The target is an AB hydrolase-1 domain-containing protein from Actinomycetes.

Target sequence: MTDFESVWSDLQGVTFEQGYLTTAQGVRTRYLRAGEPDRPLLMLLHGSGGHAEAYVRNLAAHAEHFWTWAIDMLGHGYTDKPGHPLEIRHYVEHLMAVLCAIGAQRASISGESLGGWVAARAAV

Starting minibinder sequence: MELEDVSFEELRELVRETVREHPELLDEDGIATVPFEARRGTVLIRWAFDKETLEPKGNPTVHIVMDL

Predicted structure:
């Protein structure tokens, strides 16, 4: 990956927002986002053991054309952690609930590893 | 192919088999992009491979555009 100074250098020209939303099912969800809300939605999903900061550089790259979001998936980072083992269906339900809370009619979704599988299963 | 009936490991193996059978699918950077049809749209699996050994490098990524 990149060293600390390299990541910091990349952040110098990037404006992004951190926040929380709560899904209809009560899941408090941490996000990072950038770009204008009237642009097409892009949702970025991290891999196992990850969190939204994996995408800070991608937020900058995409913000010109997309309203770009990266979330901490269920049980990860600063998003709520249920007290039971998680299966793929739980991650998909959470993702869909987040998209619903945003009010999206259409979304581009990209993910790595676990996040990629979540995206693929959401498409089914 | 229908994603509903496969596991993630099965999908990863299918991509590996596809690249092994068709190494010409790798672009100049060694990346394969393999499409799968799903109810909400086309799911693209992108995965880097070593062009000589045809072994995967790192983890795959998945990309889709869908209506909600």
């Amino acid at each position: 990956m990149t060293d600390f100074e390299s990541v910091w250098s990349d952040l110098q020209g990037v404006t992004f927002e951190q926040g929380y939303l709560t899904t209809a099912q009560g899941v408090r969800t941490r996000y990072l986002r950038a770009g204008e809300p009237d642009r097409p939605l892009l949702m970025l999903l991290h891999g196992s053991g990850g969190h939204a900061e994996a995408y800070v550089r991608n937020l900058a790259a995409h913000a010109e054309h997309f309203w770009t979001w990266a979330i901490d998936m269920l049980g990860h980072g600063y998003t709520d952690k249920p007290g039971h083992p998680l299966e793929i269906r739980h991650y998909v339900e959470h993702l869909m609930a987040v998209l619903c809370a945003i009010g999206a009619q259409r979304a581009s979704i990209s993910g790595e590893s676990l996040g990629g599988w979540v995206a693929a299963r959401a498409a089914v | 192919m229908e994603l509903e009936d496969v596991s993630f490991e099965e999908l990863r193996e299918l991509v590996r088999e596809t690249v092994r059978e068709h190494p010409e699918l790798l672009d100049e950077d060694g990346i394969a992009t393999v499409p799968f049809e799903a109810r909400r749209g086309t799911v693209l699996i992108r995965w880097a491979f070593d062009k000589e050994t045809l072994e995967p490098k790192g983890n795959p990524t998945v990309h889709i555009v869908m209506d909600l």

Every structure and effect described here was predicted, and none was measured.

## Variant 1: L3→V

The binder's L3, in a loop near the N-terminus, lay against target A120 and V124, and its backbone hydrogen-bonded to target R121. With L3→V, computed binding went down. Valine kept only the V124 contact, probably because its shorter side chain could not reach as far along the target helix. The starting design remained the parent sequence.

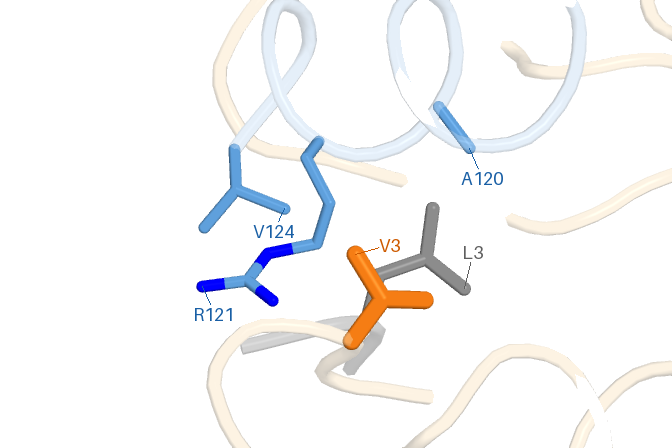
L3→V near target A120, R121 and V124, with the old side chain gray, the new one orange and target residues blue. Here and below, any dashes link polar atoms that lie close in one sampled model; the text follows the consensus of the predictions, so the two can differ.

## Variant 2: P60→F and I64→V

Binder P60, just before the third strand, made a backbone hydrogen bond with target S113. Within that strand, I64 paired with the backbone of target I109 and touched A123.

The calculation favored the combined substitutions, and this became the parent sequence. The backbone bonds persisted, V64 added target A119, and binder M66 reached A123, although a few contacts elsewhere were lost. The smaller valine may have let the strand settle closer to the target helix, but neither substitution was tested alone.

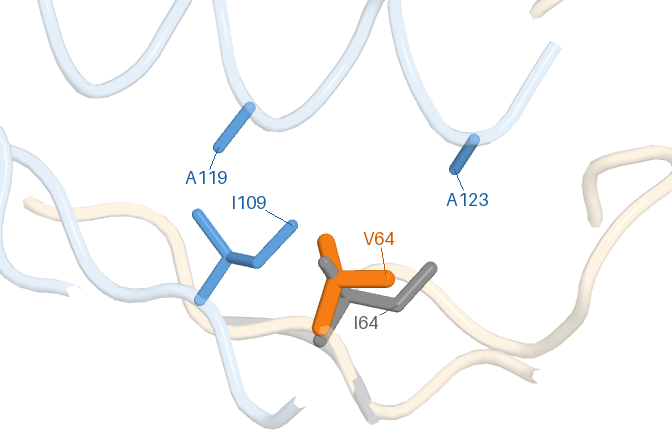
I64→V with target I109, A119 and A123.

## Variant 3: L3→A and R40→H

In the parent sequence, L3 touched target A120 and V124, while loop residue R40 rested on target A123 and hydrogen-bonded with its backbone. This variant came out behind in the prediction and was dropped.

H40 preserved the A123 contacts, but A3 had no steady partner, and binder R39 lost its hydrogen bond to target V124. Shortening residue 3 is a plausible cause, as in variant 1, though histidine may share the blame.

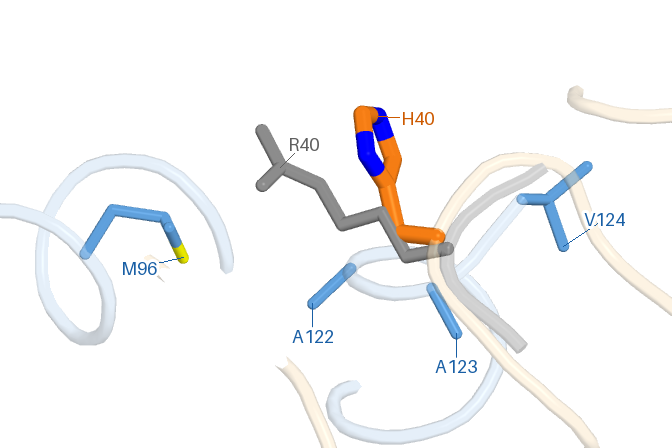
R40→H beside target M96, A122, A123 and V124.

## Variant 4: L68→V

The binder's last residue, L68, sat among target M96, L99, A104, Q105 and R106, with a backbone hydrogen bond to Q105. Computed binding stayed about the same with valine, so leucine was retained. V68 kept all of these partners except M96, suggesting that a smaller hydrophobic residue could cover this patch adequately.

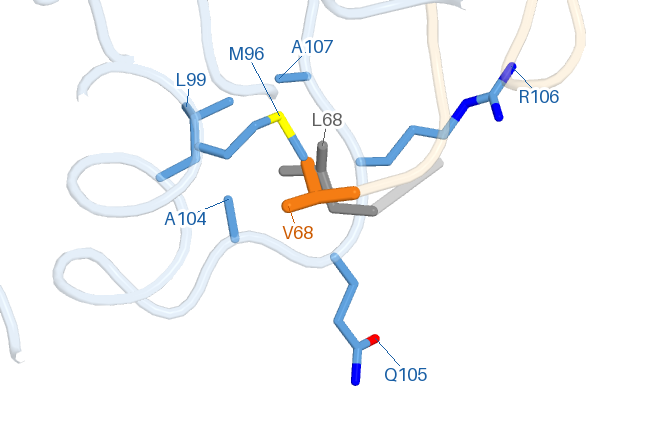
L68→V among target M96, L99, A104, Q105, R106 and A107.

## Variant 5: L3→I

L3→I replaced the binder leucine lying against target A120 and V124 with its isomer. The calculation disfavored it, and the parent sequence stood. Like valine, isoleucine touched only V124, and binder L11 also lost target W117. Since leucine and isoleucine are equal in size, shape probably mattered: branching next to the backbone may suit this loop poorly.

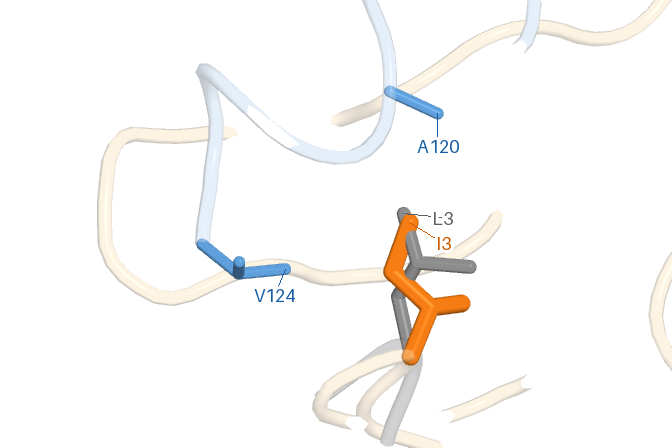
L3→I near target A120 and V124.

## Variant 6: M66→E and L68→S

Binder M66, in the third strand, contacted target M96, I109, A122 and A123 and paired with the backbone of A107. L68 covered the neighboring patch around target L99. Predicted binding fell when both were replaced, and neither substitution was kept.

E66 made hydrogen bonds with target R106 and A107 but lost the hydrophobic contacts, while S68 only grazed R106. Polar side chains probably left this nonpolar surface poorly covered, although their separate costs are unknown.

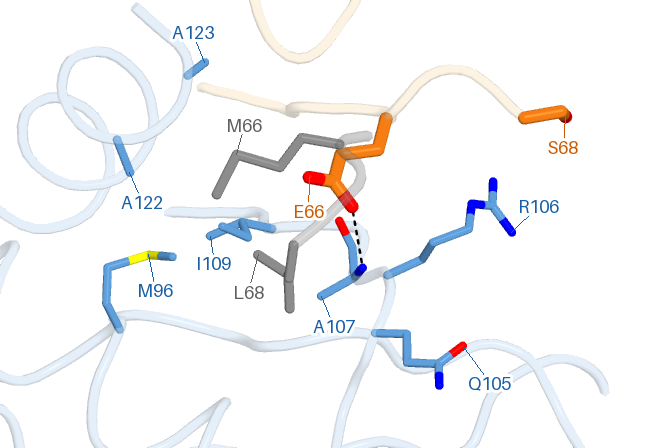
M66→E and L68→S with target M96, Q105, R106, A107, I109, A122 and A123.

## Variant 7: V65→P

V65, in the binder's third strand, leaned on target S108. The proline variant came out ahead in the prediction and became the parent sequence.

P65 only brushed target R106, A107 and S108. Farther away, binder D5 gained a salt bridge to target R121 and V6 a backbone hydrogen bond to W117, while L3 lost A120 and M66 lost M96. Proline often disrupts strands, but here the backbone pairing came from its neighbors, residues 64 and 66. It may have stiffened a useful conformation; its own contacts do not explain the gain.

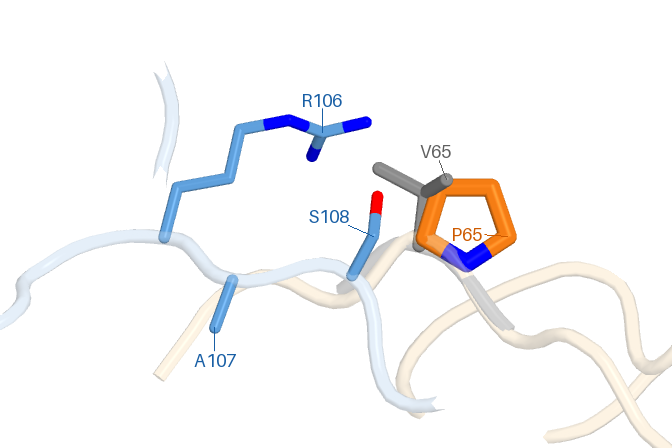
V65→P opposite target R106, A107 and S108.

## Variant 8: N59→D

Binder N59, in the loop before the third strand, hydrogen-bonded to target E112 and touched both E112 and S113. With N59→D, computed binding dropped sharply, and the substitution was discarded.

D59 retained only S113, and the binder's D5 and V6 lost their bonds to target R121 and W117. Aspartate resembles asparagine in shape, but it replaces a hydrogen-bond donor with a negative charge, which the target glutamate probably repelled.

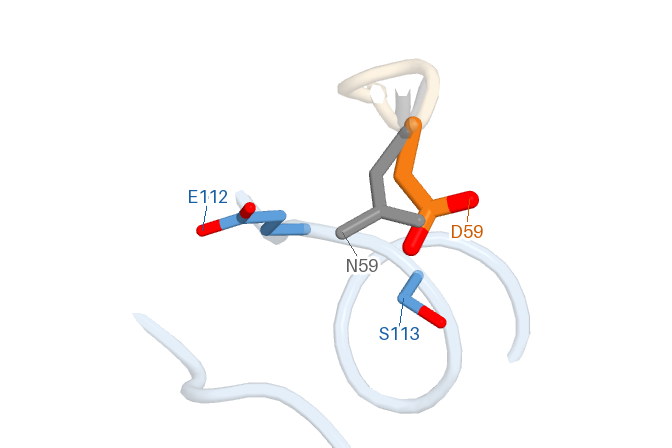
N59→D beside target E112 and S113.

## Variant 9: R39→D and V62→L

Binder loop residue R39 paired with the backbone of target A123, hydrogen-bonded to the V124 backbone and lay against that residue. V62, in the third strand, made backbone bonds to target S110 and G111 and faced G116 and A120.

The calculation strongly disfavored this variant, leaving the parent sequence unchanged. D39 kept only the A123 bond, L62 lost the S110 bond, and the N-terminal links to target R121 and W117 weakened. Aspartate may have been too short or unsuitably charged, or leucine may have crowded the helix; the two effects cannot be separated.

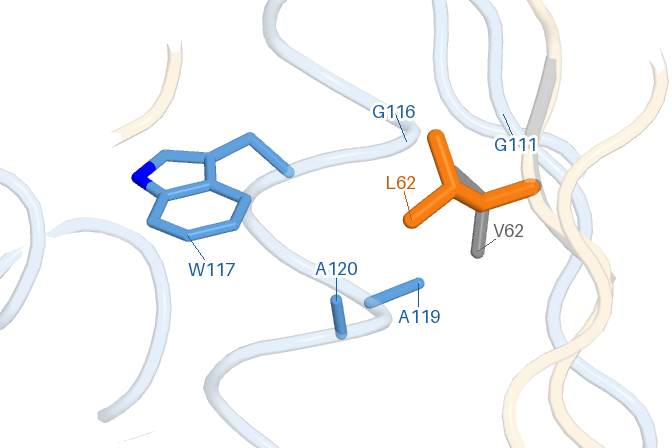
V62→L with target G111, G116, W117, A119 and A120.

## Variant 10: V64→F and M66→F

Both binder residues pointed from the third strand toward the target's hydrophobic surface: V64 touched A119, and M66 touched I109, A122 and A123. The double substitution came out far behind in the prediction and was not carried forward.

Backbone pairing survived, but F64 moved to target A123, and F66 traded A122 and A123 for M96 and L99. Binder V43 also lost target A120. The aromatic rings were probably too bulky to fit together between strand and helix.

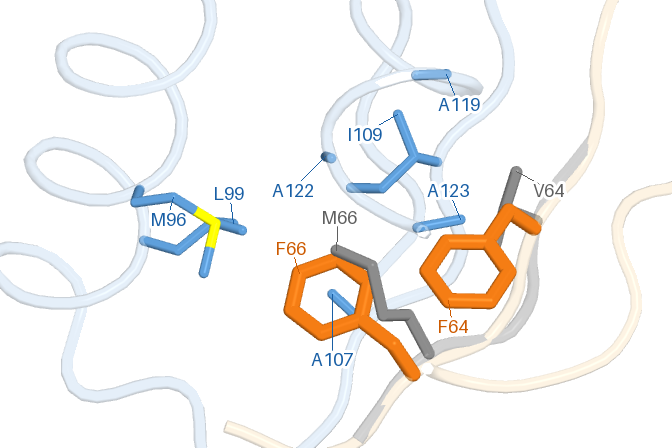
V64→F and M66→F among target M96, L99, A107, I109, A119, A122 and A123.

## Variant 11: M66→F

Here M66→F was made alone, at the binder position touching target I109, A122 and A123. Computed binding went down, so methionine stayed.

F66 kept those partners and added target M96 and A107, while binder L68 lost R106. More contact did not mean a better predicted fit, perhaps because a rigid ring adapts less readily than methionine. The larger drop in variant 10 suggests that F64 had added a cost of its own.

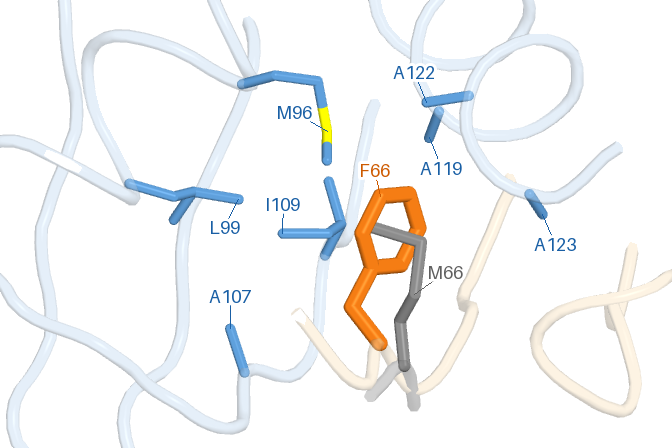
M66→F with target M96, L99, A107, I109, A119, A122 and A123.

## Variant 12: P65→E

Binder P65 made only glancing contact with target R106, A107 and S108. Glutamate left the prediction essentially unchanged, and proline was retained. E65 formed a salt bridge with R106 and a hydrogen bond to S108, but binder L11 and V43 lost target W117 and A120. Those losses, or the cost of stripping water from charged groups, may have offset the new bonds.

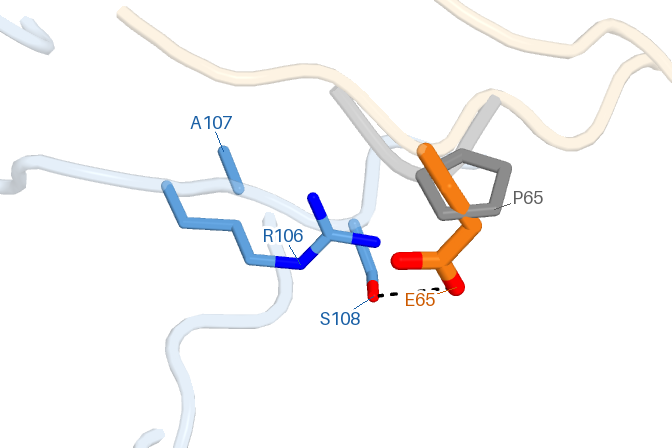
P65→E opposite target R106, A107 and S108.

## Variant 13: E4→G

E4, in the binder's N-terminal loop, scarcely reached target V124. E4→G was favored by the calculation and entered the parent sequence. Glycine touched V124 just as lightly, so the contacts offer no explanation. Extra backbone freedom or the removal of a negative charge may have helped the loop.

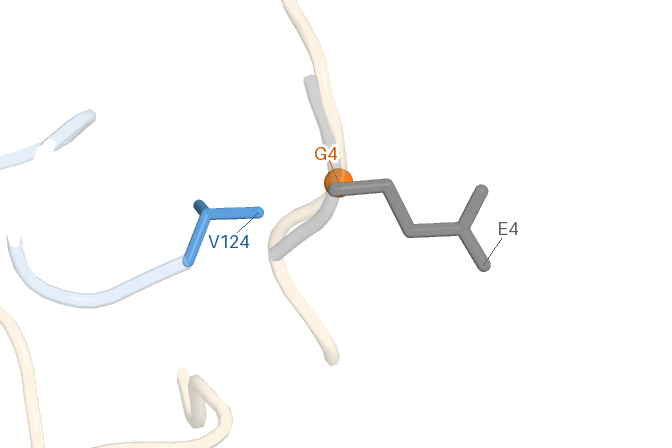
E4→G near target V124.

## Variant 14: E21→R

E21, in the binder's first helix, had no lasting contact with the target. Reversing its charge made little difference to computed binding, and the parent sequence was kept. R21 found no steady partner either, as expected for a position away from the interface.

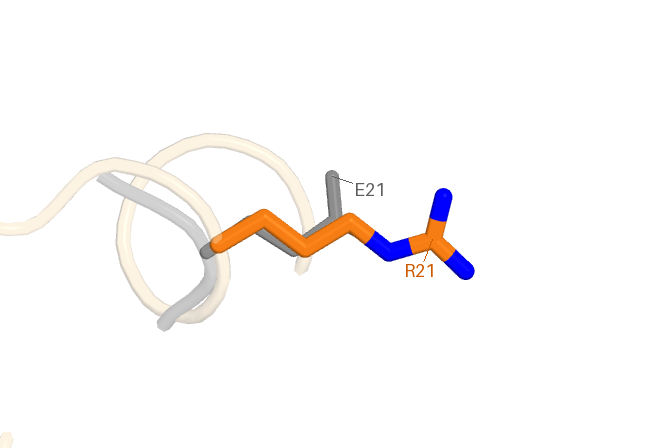
E21→R, with no target residue near enough to be drawn.

## Variant 15: E55→A and L68→V

Binder loop residue E55 had no steady target partner, whereas L68 touched target L99, A104, Q105 and R106. The variant finished roughly level with the parent sequence in the prediction and was not adopted. A55 stayed out of contact, V68 preserved leucine's interactions, and binder M66 regained target M96. As in variant 4, valine seemed sufficient at the C-terminus.

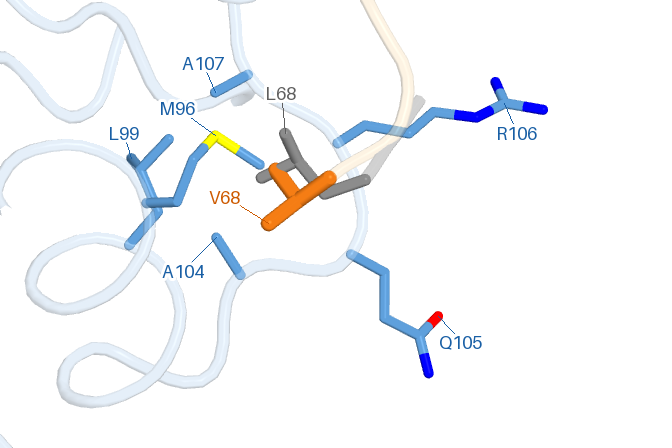
L68→V surrounded by target M96, L99, A104, Q105, R106 and A107.

## Variant 16: D29→N and N59→H

Binder D29 lay in a loop without steady target contact, while N59 hydrogen-bonded to target E112 and touched S113. This pair was disfavored by the calculation and set aside.

N29 gained no partner. H59 still touched E112 but lost the hydrogen bond and S113, and the bonds from binder D5 and V6 to the target helix disappeared. Losing the E112 bond, as aspartate also did, is the likelier cause, although D29→N was never tested alone.

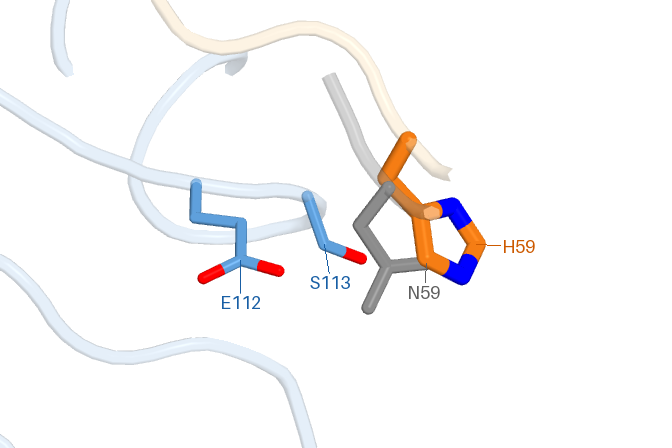
N59→H beside target E112 and S113.

## Variant 17: T61→D

T61, in the binder's third strand, rested against target E112. Computed binding declined with T61→D, and threonine was kept. D61 made only faint contact with target G111 and E112. Charge repulsion is again a likely reason, and aspartate also suits strands less well than threonine.

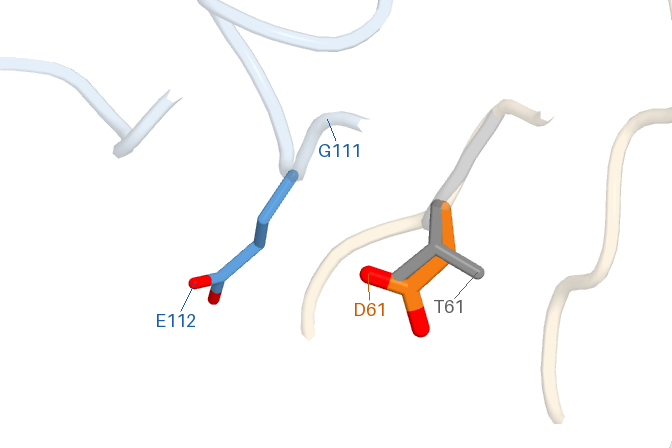
T61→D with target G111 and E112.

## The final design

Variant 13 was the best overall, carrying E4→G, P60→F, I64→V and V65→P. It came out far ahead of the starting design in the prediction, and its interface was modelled with confidence.

Final sequence: MELGDVSFEELRELVRETVREHPELLDEDGIATVPFEARRGTVLIRWAFDKETLEPKGNFTVHVPMDL

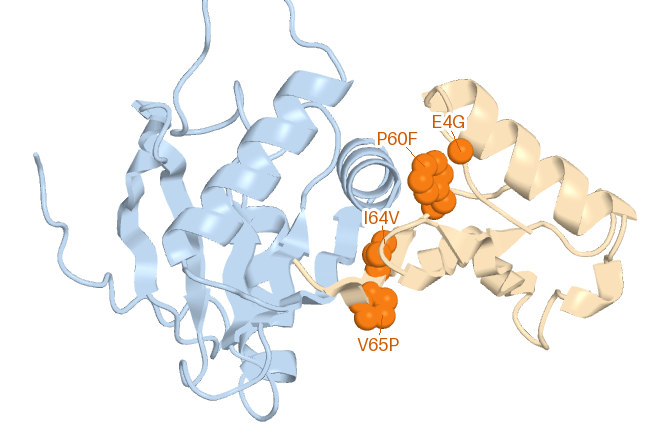
The final complex, with the target pale blue, the binder pale orange and side chains that differ from the start as orange spheres.

## What the target wants

The predictions favor a binder strand that pairs with the target's backbone, through binder residues 60, 62, 64, 66 and 68, from target S113 back to Q105. Modest hydrophobic side chains suit the face toward the target helix: valine at 62 and 64, flexible methionine at 66, and leucine or valine at 68. Phenylalanine was accommodated at 60, but disfavored at 66 and probably at 64. Making 66 and 68 polar together was also disfavored. Position 65 accepted proline or glutamate, beside the salt bridge from binder D67 to target R106.

Near target E112, the predictions favor neutral polar residues, with asparagine donating a hydrogen bond from 59 and threonine at 61. Aspartate is best avoided at both.

Around the target helix, they favor leucine at binder position 3 over smaller or β-branched residues, and glycine over glutamate at 4. The modelled interface also includes binder D5 bridging to target R121, F8 and L11 against W117, and R39 and R40 holding the backbone at the helix end. Every variant that replaced either arginine came out behind, though always alongside another substitution.